The target was an addiction module antidote protein of the HigA family, from Pseudomonadota.

Target sequence (residues cited without a prefix): MTMHNPPHPGEFIREVYLKPHGITGRALAGKLGVAPSTLNRVLKGTSGISSEMALRLSKTLGRSPESWMAIQDQYELWQARRTIDLDTVEKIEFDTA

Starting antibody Fv (heavy chain H: and light chain L:, each numbered sequentially): VH: QVQLVQSGAEVKKPGSSVKVSCKASGGSLKKSFISWVRQAPGQGLEWMGWIYQKLNFTNYAQKFQGRVIITADESSNTAYMELNSLKSEDTAVYYCAKRSFEDDDDVDEPAVETSHIWGQGTMVTVSS VL: DIVLTQTPLSLPVSLGDQASISCRSSQSVQNSFGITLYHWYLQKPGQSPKLLIYKVSNRASGVPDRFSGSGSGTDFTLKISRVEAEDLGVYFCSQIRLGPIITFGAGTKLELK

Computed backbone of the complex, before any changes:
Amino acid sequence: MTMHNPPHPGEFIREVYLKPHGITGRALAGKLGVAPSTLNRVLKGTSGISSEMALRLSKTLGRSPESWMAIQDQYELWQARRTIDLDTVEKIEFDTA
Amino acid sequence: QVQLVQSGAEVKKPGSSVKVSCKASGGSLKKSFISWVRQAPGQGLEWMGWIYQKLNFTNYAQKFQGRVIITADESSNTAYMELNSLKSEDTAVYYCAKRSFEDDDDVDEPAVETSHIWGQGTMVTVSS
Amino acid sequence: DIVLTQTPLSLPVSLGDQASISCRSSQSVQNSFGITLYHWYLQKPGQSPKLLIYKVSNRASGVPDRFSGSGSGTDFTLKISRVEAEDLGVYFCSQIRLGPIITFGAGTKLELK
């Protein structure tokens, strides 16, 4: 089932892992082994997460790397569905075996 | 200012289900953690789970996994806790509690908790 | 899992006494970021719990300065310098180290002798 307005992975990290635990973005960047500015762009929603970042997030915070990438995919698909015009995209029919 | 008002007391038979409501007024529950905590007569507090509605994120205590369903409805600003397969040991007062935090963009500062409130409690009695 | 053990379970006092309540965790509740989310609640008779002390030693809004919290590692203490009638009730400690799980102590009933 398609999630309505799914969160950017940065929002998920801020709201679930940082805020309720009193953890700063800088402290998390230290555990991830990345520059604070790199993580901050993700947290603010101006950058997505790479496969490397998903691996780092999985090790530091848990969840599978695939789960981290899926959060981003759901977000990006939701955004794309709101903006992309599919009326000119054609379906083709395949014969069944 | 922000208040949580829970549904009224219920008397239930073993094997049945109960669904307790928790309505927020004076503030939205959408961007907050809503926890459910119960207290059996003369006993301490036991955390059951929480929901963060905006993120569609729920977690349940292991003891209640499979029997508890925590949901929220944005249009009515209400959270719900449903407990299935009731037993006499489920007799308790059930509380909802709301925690929310400021939106903080500072990478060096922890977010400040802006709200930490409890509902009045809902007595659920399970007896034959 | 972390278990919180409160002592005493019942604390009889006279008004004006100093009171001290202990909460011991089965393991350190300081998380990997050096943060301790250790809280105290007061539940007065017939009422819901109310946050009293958060993050070990910070008083919640409206809490008088006769309440103080302290501790580190596994040992945490709530002190009341001069007990008043409005302070009677059951005190609970709680913790969140890292993750969704919230743990509560069994409670300490502060009551008149």

Nothing was tested at the bench, and all structures and effects on binding were computed.

## Design 1

When H:F57P/L:I35F was introduced into the starting Fv, the initial reference, predicted binding was greatly weakened. H:Phe57 in CDR-H2 had rested against target Phe12 and Val16, whereas proline only grazed Arg63. Neighbouring H:Lys54 lost its salt bridge to Glu11, and H:Leu55 left Glu11 and Glu15, suggesting a disturbed loop. In CDR-L1, L:Phe35 kept the contact with Gly22 but not that with Ile23.

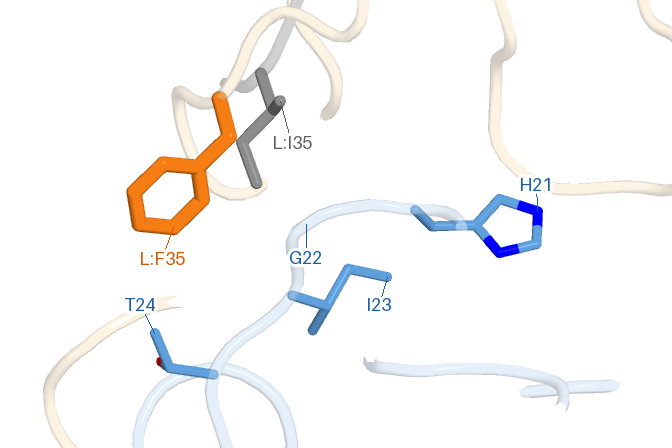
L:I35F beside target Gly22 and Ile23, with the old side chain in gray, the new one in orange and target residues in blue. These views use one predicted model apiece and draw its polar contacts as dashes; the text follows the consensus of the predictions, so the two can differ.

## Design 2

Against the reference, H:F57W/H:F101W was predicted to leave binding about unchanged. H:Trp57 covered Phe12 and Val16 as phenylalanine had. In CDR-H3, H:Trp101 retained Lys19 and Pro20 and added a hydrogen bond to the Lys19 backbone. Both sites appeared to accept a larger ring without profiting from it, and neither mutation was kept.

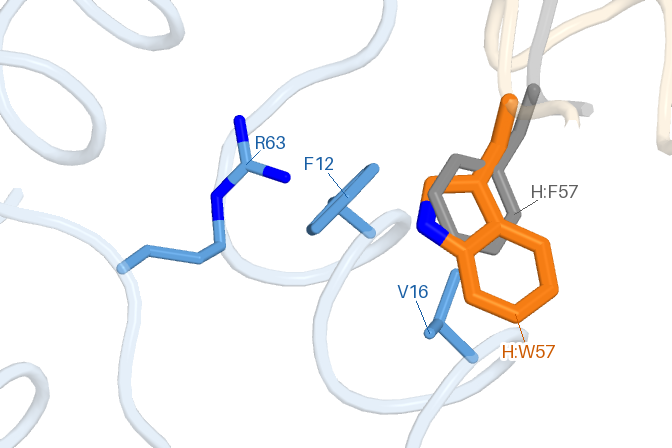
H:F57W with target Phe12, Val16 and Arg63.

## Design 3

With H:L55F/L:G99P in place, modelled binding was stronger than for the reference. H:Phe55 kept the leucine's contacts with Pro7, Glu11, Phe12 and Glu15 and extended to Val16. In CDR-L3, L:Pro99 gave up the glycine's backbone hydrogen bond to His21 and made no persistent contact. Fuller coverage of the target helix by the ring was the likelier benefit, although it was not tested alone. This design became the reference.

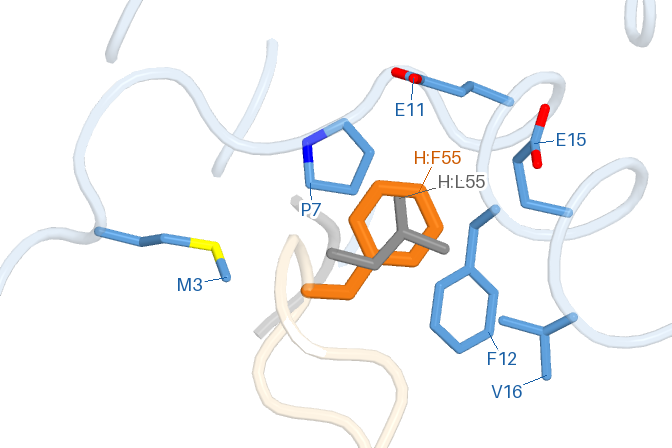
H:L55F with target Pro7, Glu11, Phe12, Glu15 and Val16.

## Design 4

The predicted outcome of H:E102Q/L:P100M was a gain in binding. L:Pro100 had leaned on His21; methionine instead lay against Pro20 and hydrogen-bonded to His21 through its backbone, which is less constrained than proline's. H:Gln102 preserved the backbone bond to Lys19, while H:Asp103 no longer sat near the like-charged Glu15. Either change could have helped, and both were carried forward.

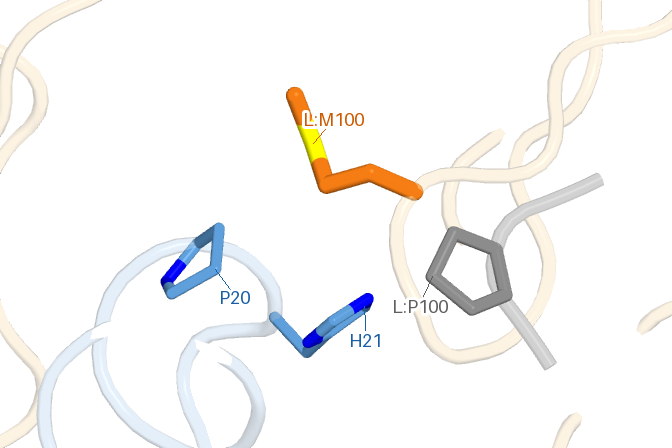
L:P100M with target Pro20 and His21.

## Design 5

Introducing H:F55M/H:V107L into the reference weakened predicted binding. H:Met55 lacked the ring's contact with Val16, as leucine had, consistent with a preference for an aromatic residue there. H:Leu107 exchanged Leu43 for Gly25, Pro36 and Asn40 and added a backbone bond to Arg26. H:Asp103 formed a salt bridge with Lys19 but again approached Glu15. The loss could not be assigned to one mutation, and both were dropped.

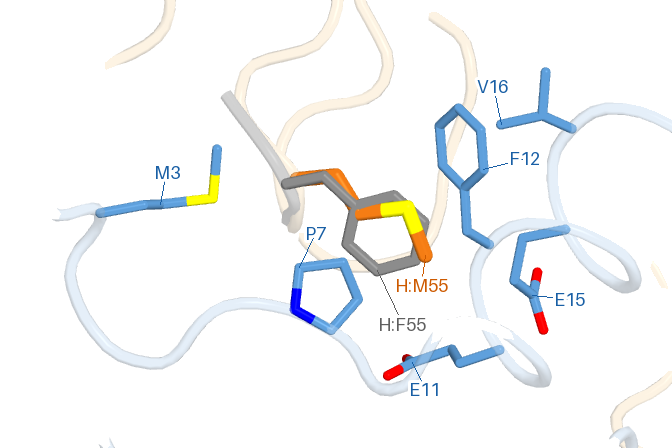
H:F55M with target Pro7, Phe12, Glu15 and Val16.

## Design 6

Relative to the reference, H:Q53P/H:F57D/L:Y38L was predicted to yield a better binder. H:Asp57 stayed against Phe12 and formed a salt bridge with Arg63, a pairing unavailable to phenylalanine. It relinquished Val16, which H:Phe33 and H:Trp50 now contacted. Positions H:53 and L:38 had no lasting target contact before or after, so any contribution from them was presumably indirect. The salt bridge offered a plausible explanation, though it was not isolated. All three mutations entered the reference.

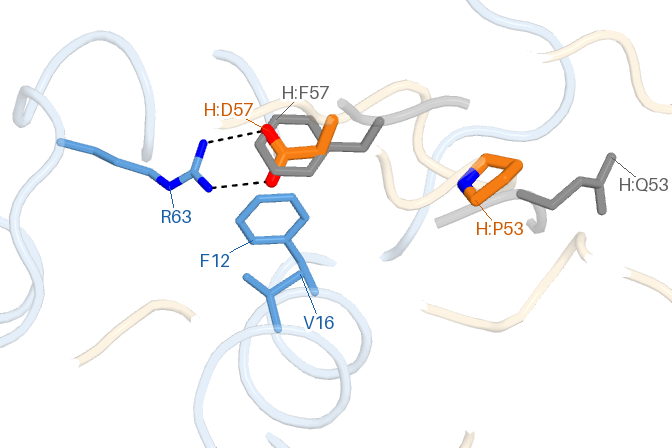
H:F57D and H:Q53P with target Phe12, Val16 and Arg63.

## Design 7

With H:Y52D/L:F33R in place, predicted binding was far weaker than for the reference. The complex could not be modelled reliably, so the new contacts were unknown. H:Tyr52 had lain against Glu15 and hydrogen-bonded to it, and an aspartate there would probably be repelled. L:Phe33 had covered Ile23, Ala27, Leu28 and Lys31, a largely nonpolar patch ending in a positive charge and seemingly ill suited to arginine.

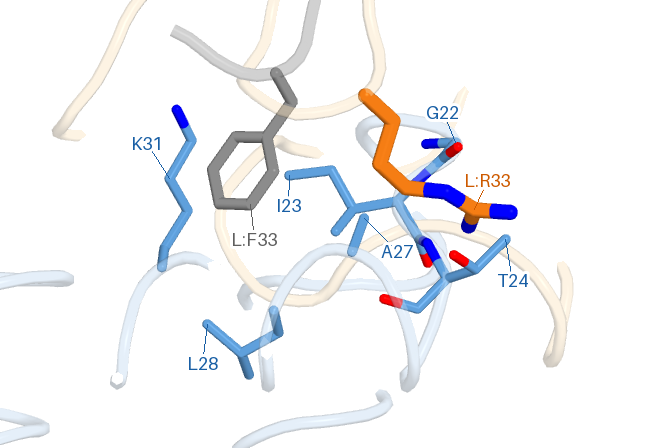
L:F33R, overlaid on the earlier design's pose, with target Ile23, Ala27, Leu28 and Lys31.

## Design 8

H:Q102D/H:D108N produced no real change in computed binding and was not retained. H:Asp102 kept the backbone bond to Lys19, and H:Asn108 bonded to the Arg26 backbone as aspartate had. Neither interaction appeared to depend on charge, which also cast doubt on charge removal at H:102 as the source of the gain in design 4.

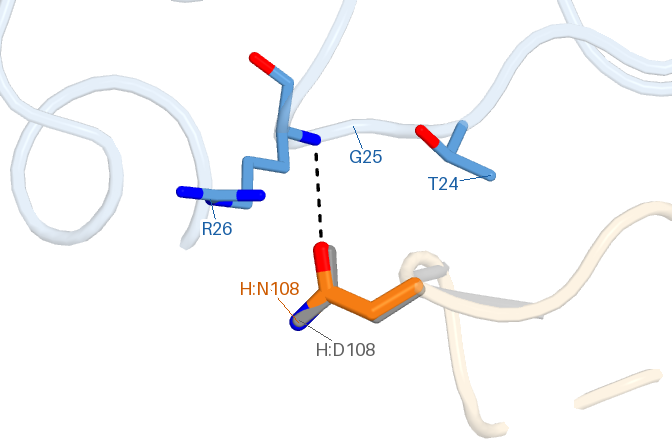
H:D108N with target Thr24, Gly25 and Arg26.

## Design 9

When H:Y52W/H:P110M/L:R97Y was introduced, modelled binding fell far below that of the reference. H:Trp52 still touched Glu15 but lost the hydrogen bond, probably for want of the tyrosine hydroxyl. H:Met110 retained Gly22 and Thr24, and L:Tyr97, like the arginine, merely brushed His21. H:Val107 shifted from Arg14 and Leu43 toward Gly25 and Arg26. The missing bond to Glu15 was a likely cost, but altered loop shape could also have mattered.

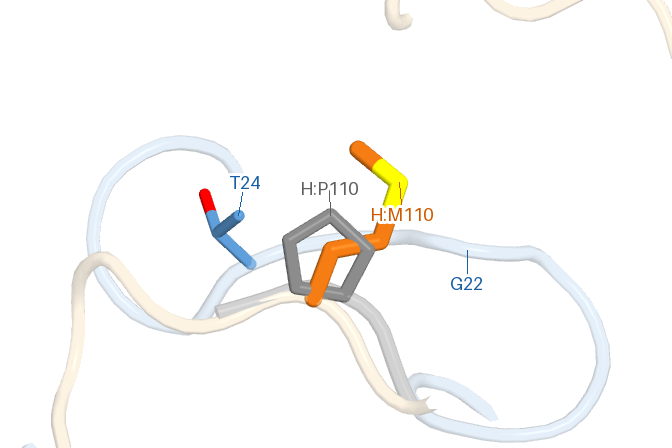
H:P110M with target Gly22 and Thr24.

## Design 10

Against the reference, H:D57G/H:F101A/L:L37F was predicted to give a much poorer binder. H:Gly57 lost both Phe12 and the Arg63 salt bridge, and H:Ala101 reached Lys19 but no longer Pro20. L:Phe37 contacted His21 as leucine had, although nearby L:Ile35 lost Ile23. Stripping side chains from two contact sites probably outweighed a new backbone bond from H:Asp104 to Lys19.

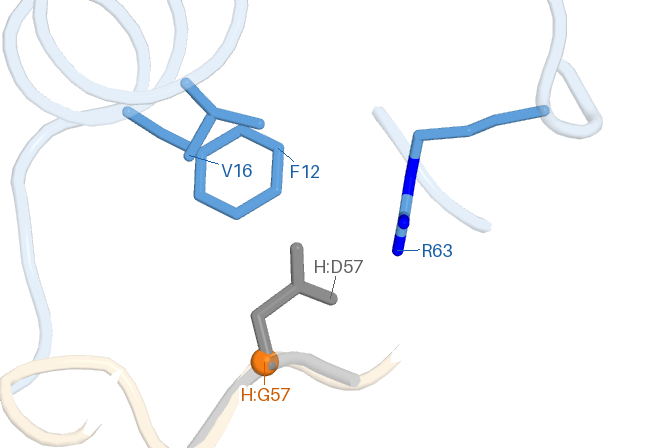
H:D57G with target Phe12, Val16 and Arg63.

## Design 11

With H:V107F/H:A111G in place, expected binding was about the same as for the reference. H:Phe107 left Arg14 but spread over Gly25, Arg26, Pro36, Leu39, Asn40 and Leu43, while H:Asp105 formed a salt bridge with Arg14. H:Gly111 kept little of the alanine's contact with Lys19, and H:Trp50 lost Val16. These losses may have offset the broader packing, and the reference stood.

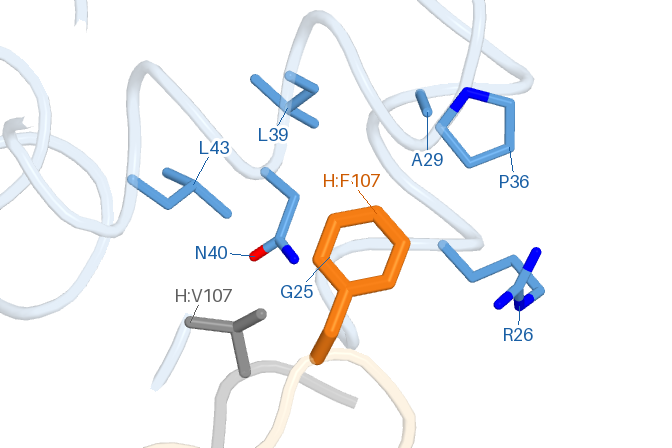
H:V107F with target Gly25, Arg26, Pro36, Leu39, Asn40 and Leu43.

## Design 12

The computed outcome of H:D108E/L:S32G was no appreciable change in binding. The longer H:Glu108 lost the hydrogen bond to the Arg26 backbone and only skimmed Thr24 and Asn40. New backbone bonds from H:Asp104 to Lys19 and from H:Asp105 to Lys44 may have compensated. L:Gly32 maintained the serine's bond to Lys31, which required only the main chain. Neither mutation was adopted.

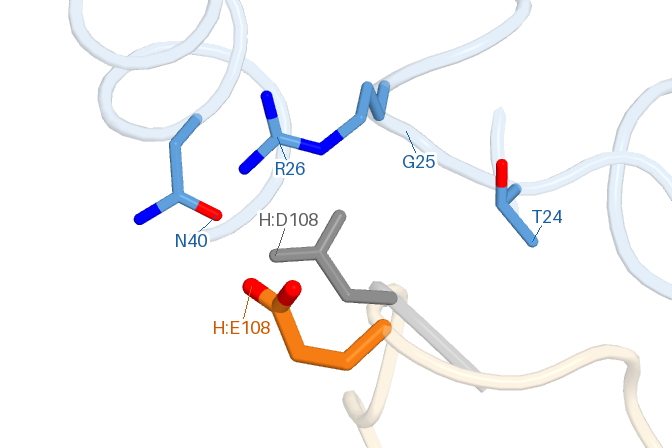
H:D108E with target Thr24, Arg26 and Asn40.

## Design 13

Introducing H:E109K/L:V29A/L:P99G left predicted binding essentially unchanged, and the reference was retained. Position H:109 hardly met Thr24 with either charge, and L:29 had no stable contact with either side chain. L:Gly99 traded the contact that proline by then made with Tyr17 for the original backbone bond to His21. That this reversion was tolerated favored H:Phe55 as the main contributor in design 3.

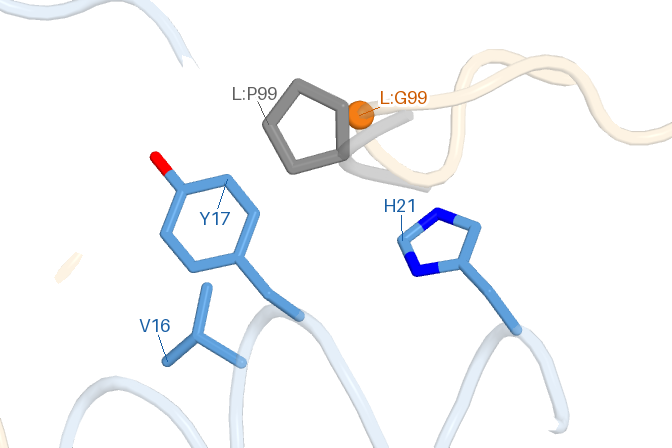
L:P99G with target Tyr17 and His21.

## Design 14

Compared with the reference, H:F33L/H:Q102N was predicted to make a poorer binder. In CDR-H1, H:Phe33 had spanned Val16 and Pro20, whereas the smaller leucine reached only Pro20. H:Asn102 preserved the backbone bond to Lys19, and H:Val107 again moved from Arg14 and Leu43 to Gly25 and Arg26. Since the similarly sized aspartate had been tolerated at H:102, loss of the ring was the more probable cause.

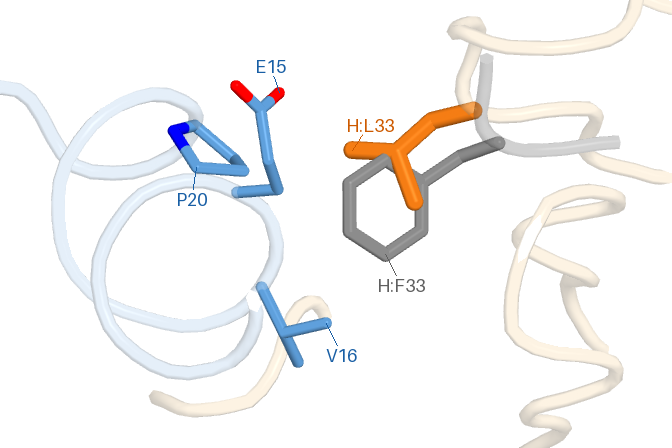
H:F33L with target Val16 and Pro20.

## Design 15

With H:P110Q/L:F33I in place, modelled binding roughly matched that of the reference. H:Gln110 kept Gly22 but lost Thr24. L:Ile33 retained Ile23, Ala27 and Lys31 without reaching Leu28, and L:Leu98 moved from Ile23 to Tyr17 and Leu61. The patch under L:33 thus appeared to accept an aliphatic side chain in place of a ring. The mutations were not carried forward.

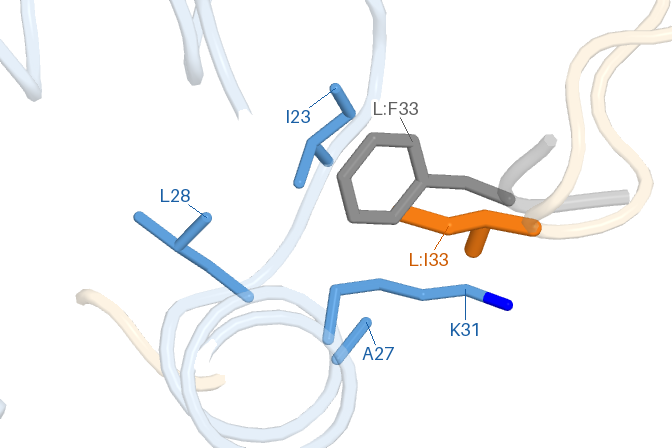
L:F33I with target Ile23, Ala27, Leu28 and Lys31.

## Design 16

The predicted outcome of H:F101W/L:L98F was no real change in binding. H:Trp101 again added a hydrogen bond to the Lys19 backbone. L:Phe98 kept His21 and Ile23 and also reached Tyr17 and Leu61, while H:Asp105 paired with Arg14 and H:Trp50 lost Val16. The contacts did not explain why the larger interface brought no benefit, and the reference remained.

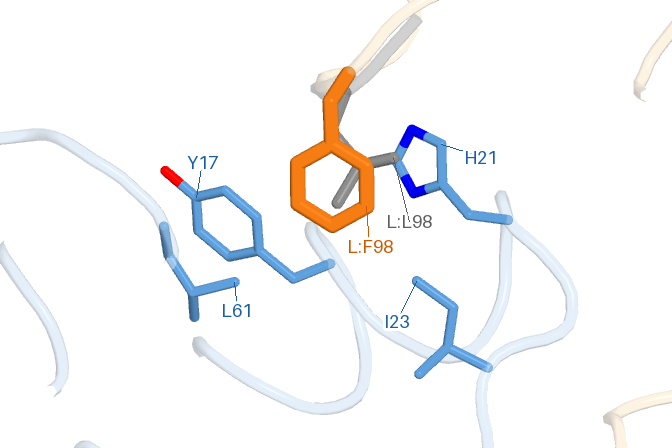
L:L98F with target Tyr17, His21, Ile23 and Leu61.

## Final design and target preferences

Design 6 was the best overall, carrying H:Q53P/H:L55F/H:F57D/H:E102Q/L:Y38L/L:G99P/L:P100M. It was predicted to bind far better than the starting Fv, with a confidently modelled interface.

Final sequence: VH: QVQLVQSGAEVKKPGSSVKVSCKASGGSLKKSFISWVRQAPGQGLEWMGWIYPKFNDTNYAQKFQGRVIITADESSNTAYMELNSLKSEDTAVYYCAKRSFQDDDDVDEPAVETSHIWGQGTMVTVSS VL: DIVLTQTPLSLPVSLGDQASISCRSSQSVQNSFGITLLHWYLQKPGQSPKLLIYKVSNRASGVPDRFSGSGSGTDFTLKISRVEAEDLGVYFCSQIRLPMIITFGAGTKLELK

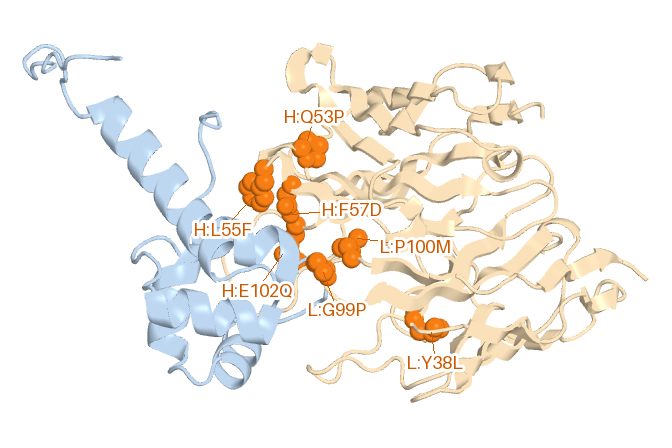
The final complex, with the target in pale blue, the binder in pale orange and side chains that differ from the start as orange spheres.

The predictions favored close coverage of the target helix bearing Glu11, Phe12, Glu15 and Val16, although mutations were always combined and individual roles remained inferences. The preferred arrangement had phenylalanine at H:55 across that helix, tyrosine at H:52 hydrogen-bonded to Glu15, and lysine at H:54 paired with Glu11. Position H:57 appeared to need a side chain reaching Phe12, with the best design using aspartate to engage Arg63 as well.

Around Pro20, aromatic residues were favored at H:33 and H:101, together with methionine at L:100, whose backbone bonded to His21. The patch around Ile23 and Ala27 suited nonpolar residues, with phenylalanine or isoleucine at L:33 and isoleucine at L:35. Contacts made through the main chain, at H:102 and L:32, allowed more freedom of side chain.

The predictions argued against proline or glycine at H:57, replacing H:Tyr52, shrinking the rings at H:33, H:55 or H:101, and placing arginine at L:33. Larger aromatic residues at H:101, H:107 and L:98 added contacts without a net predicted gain.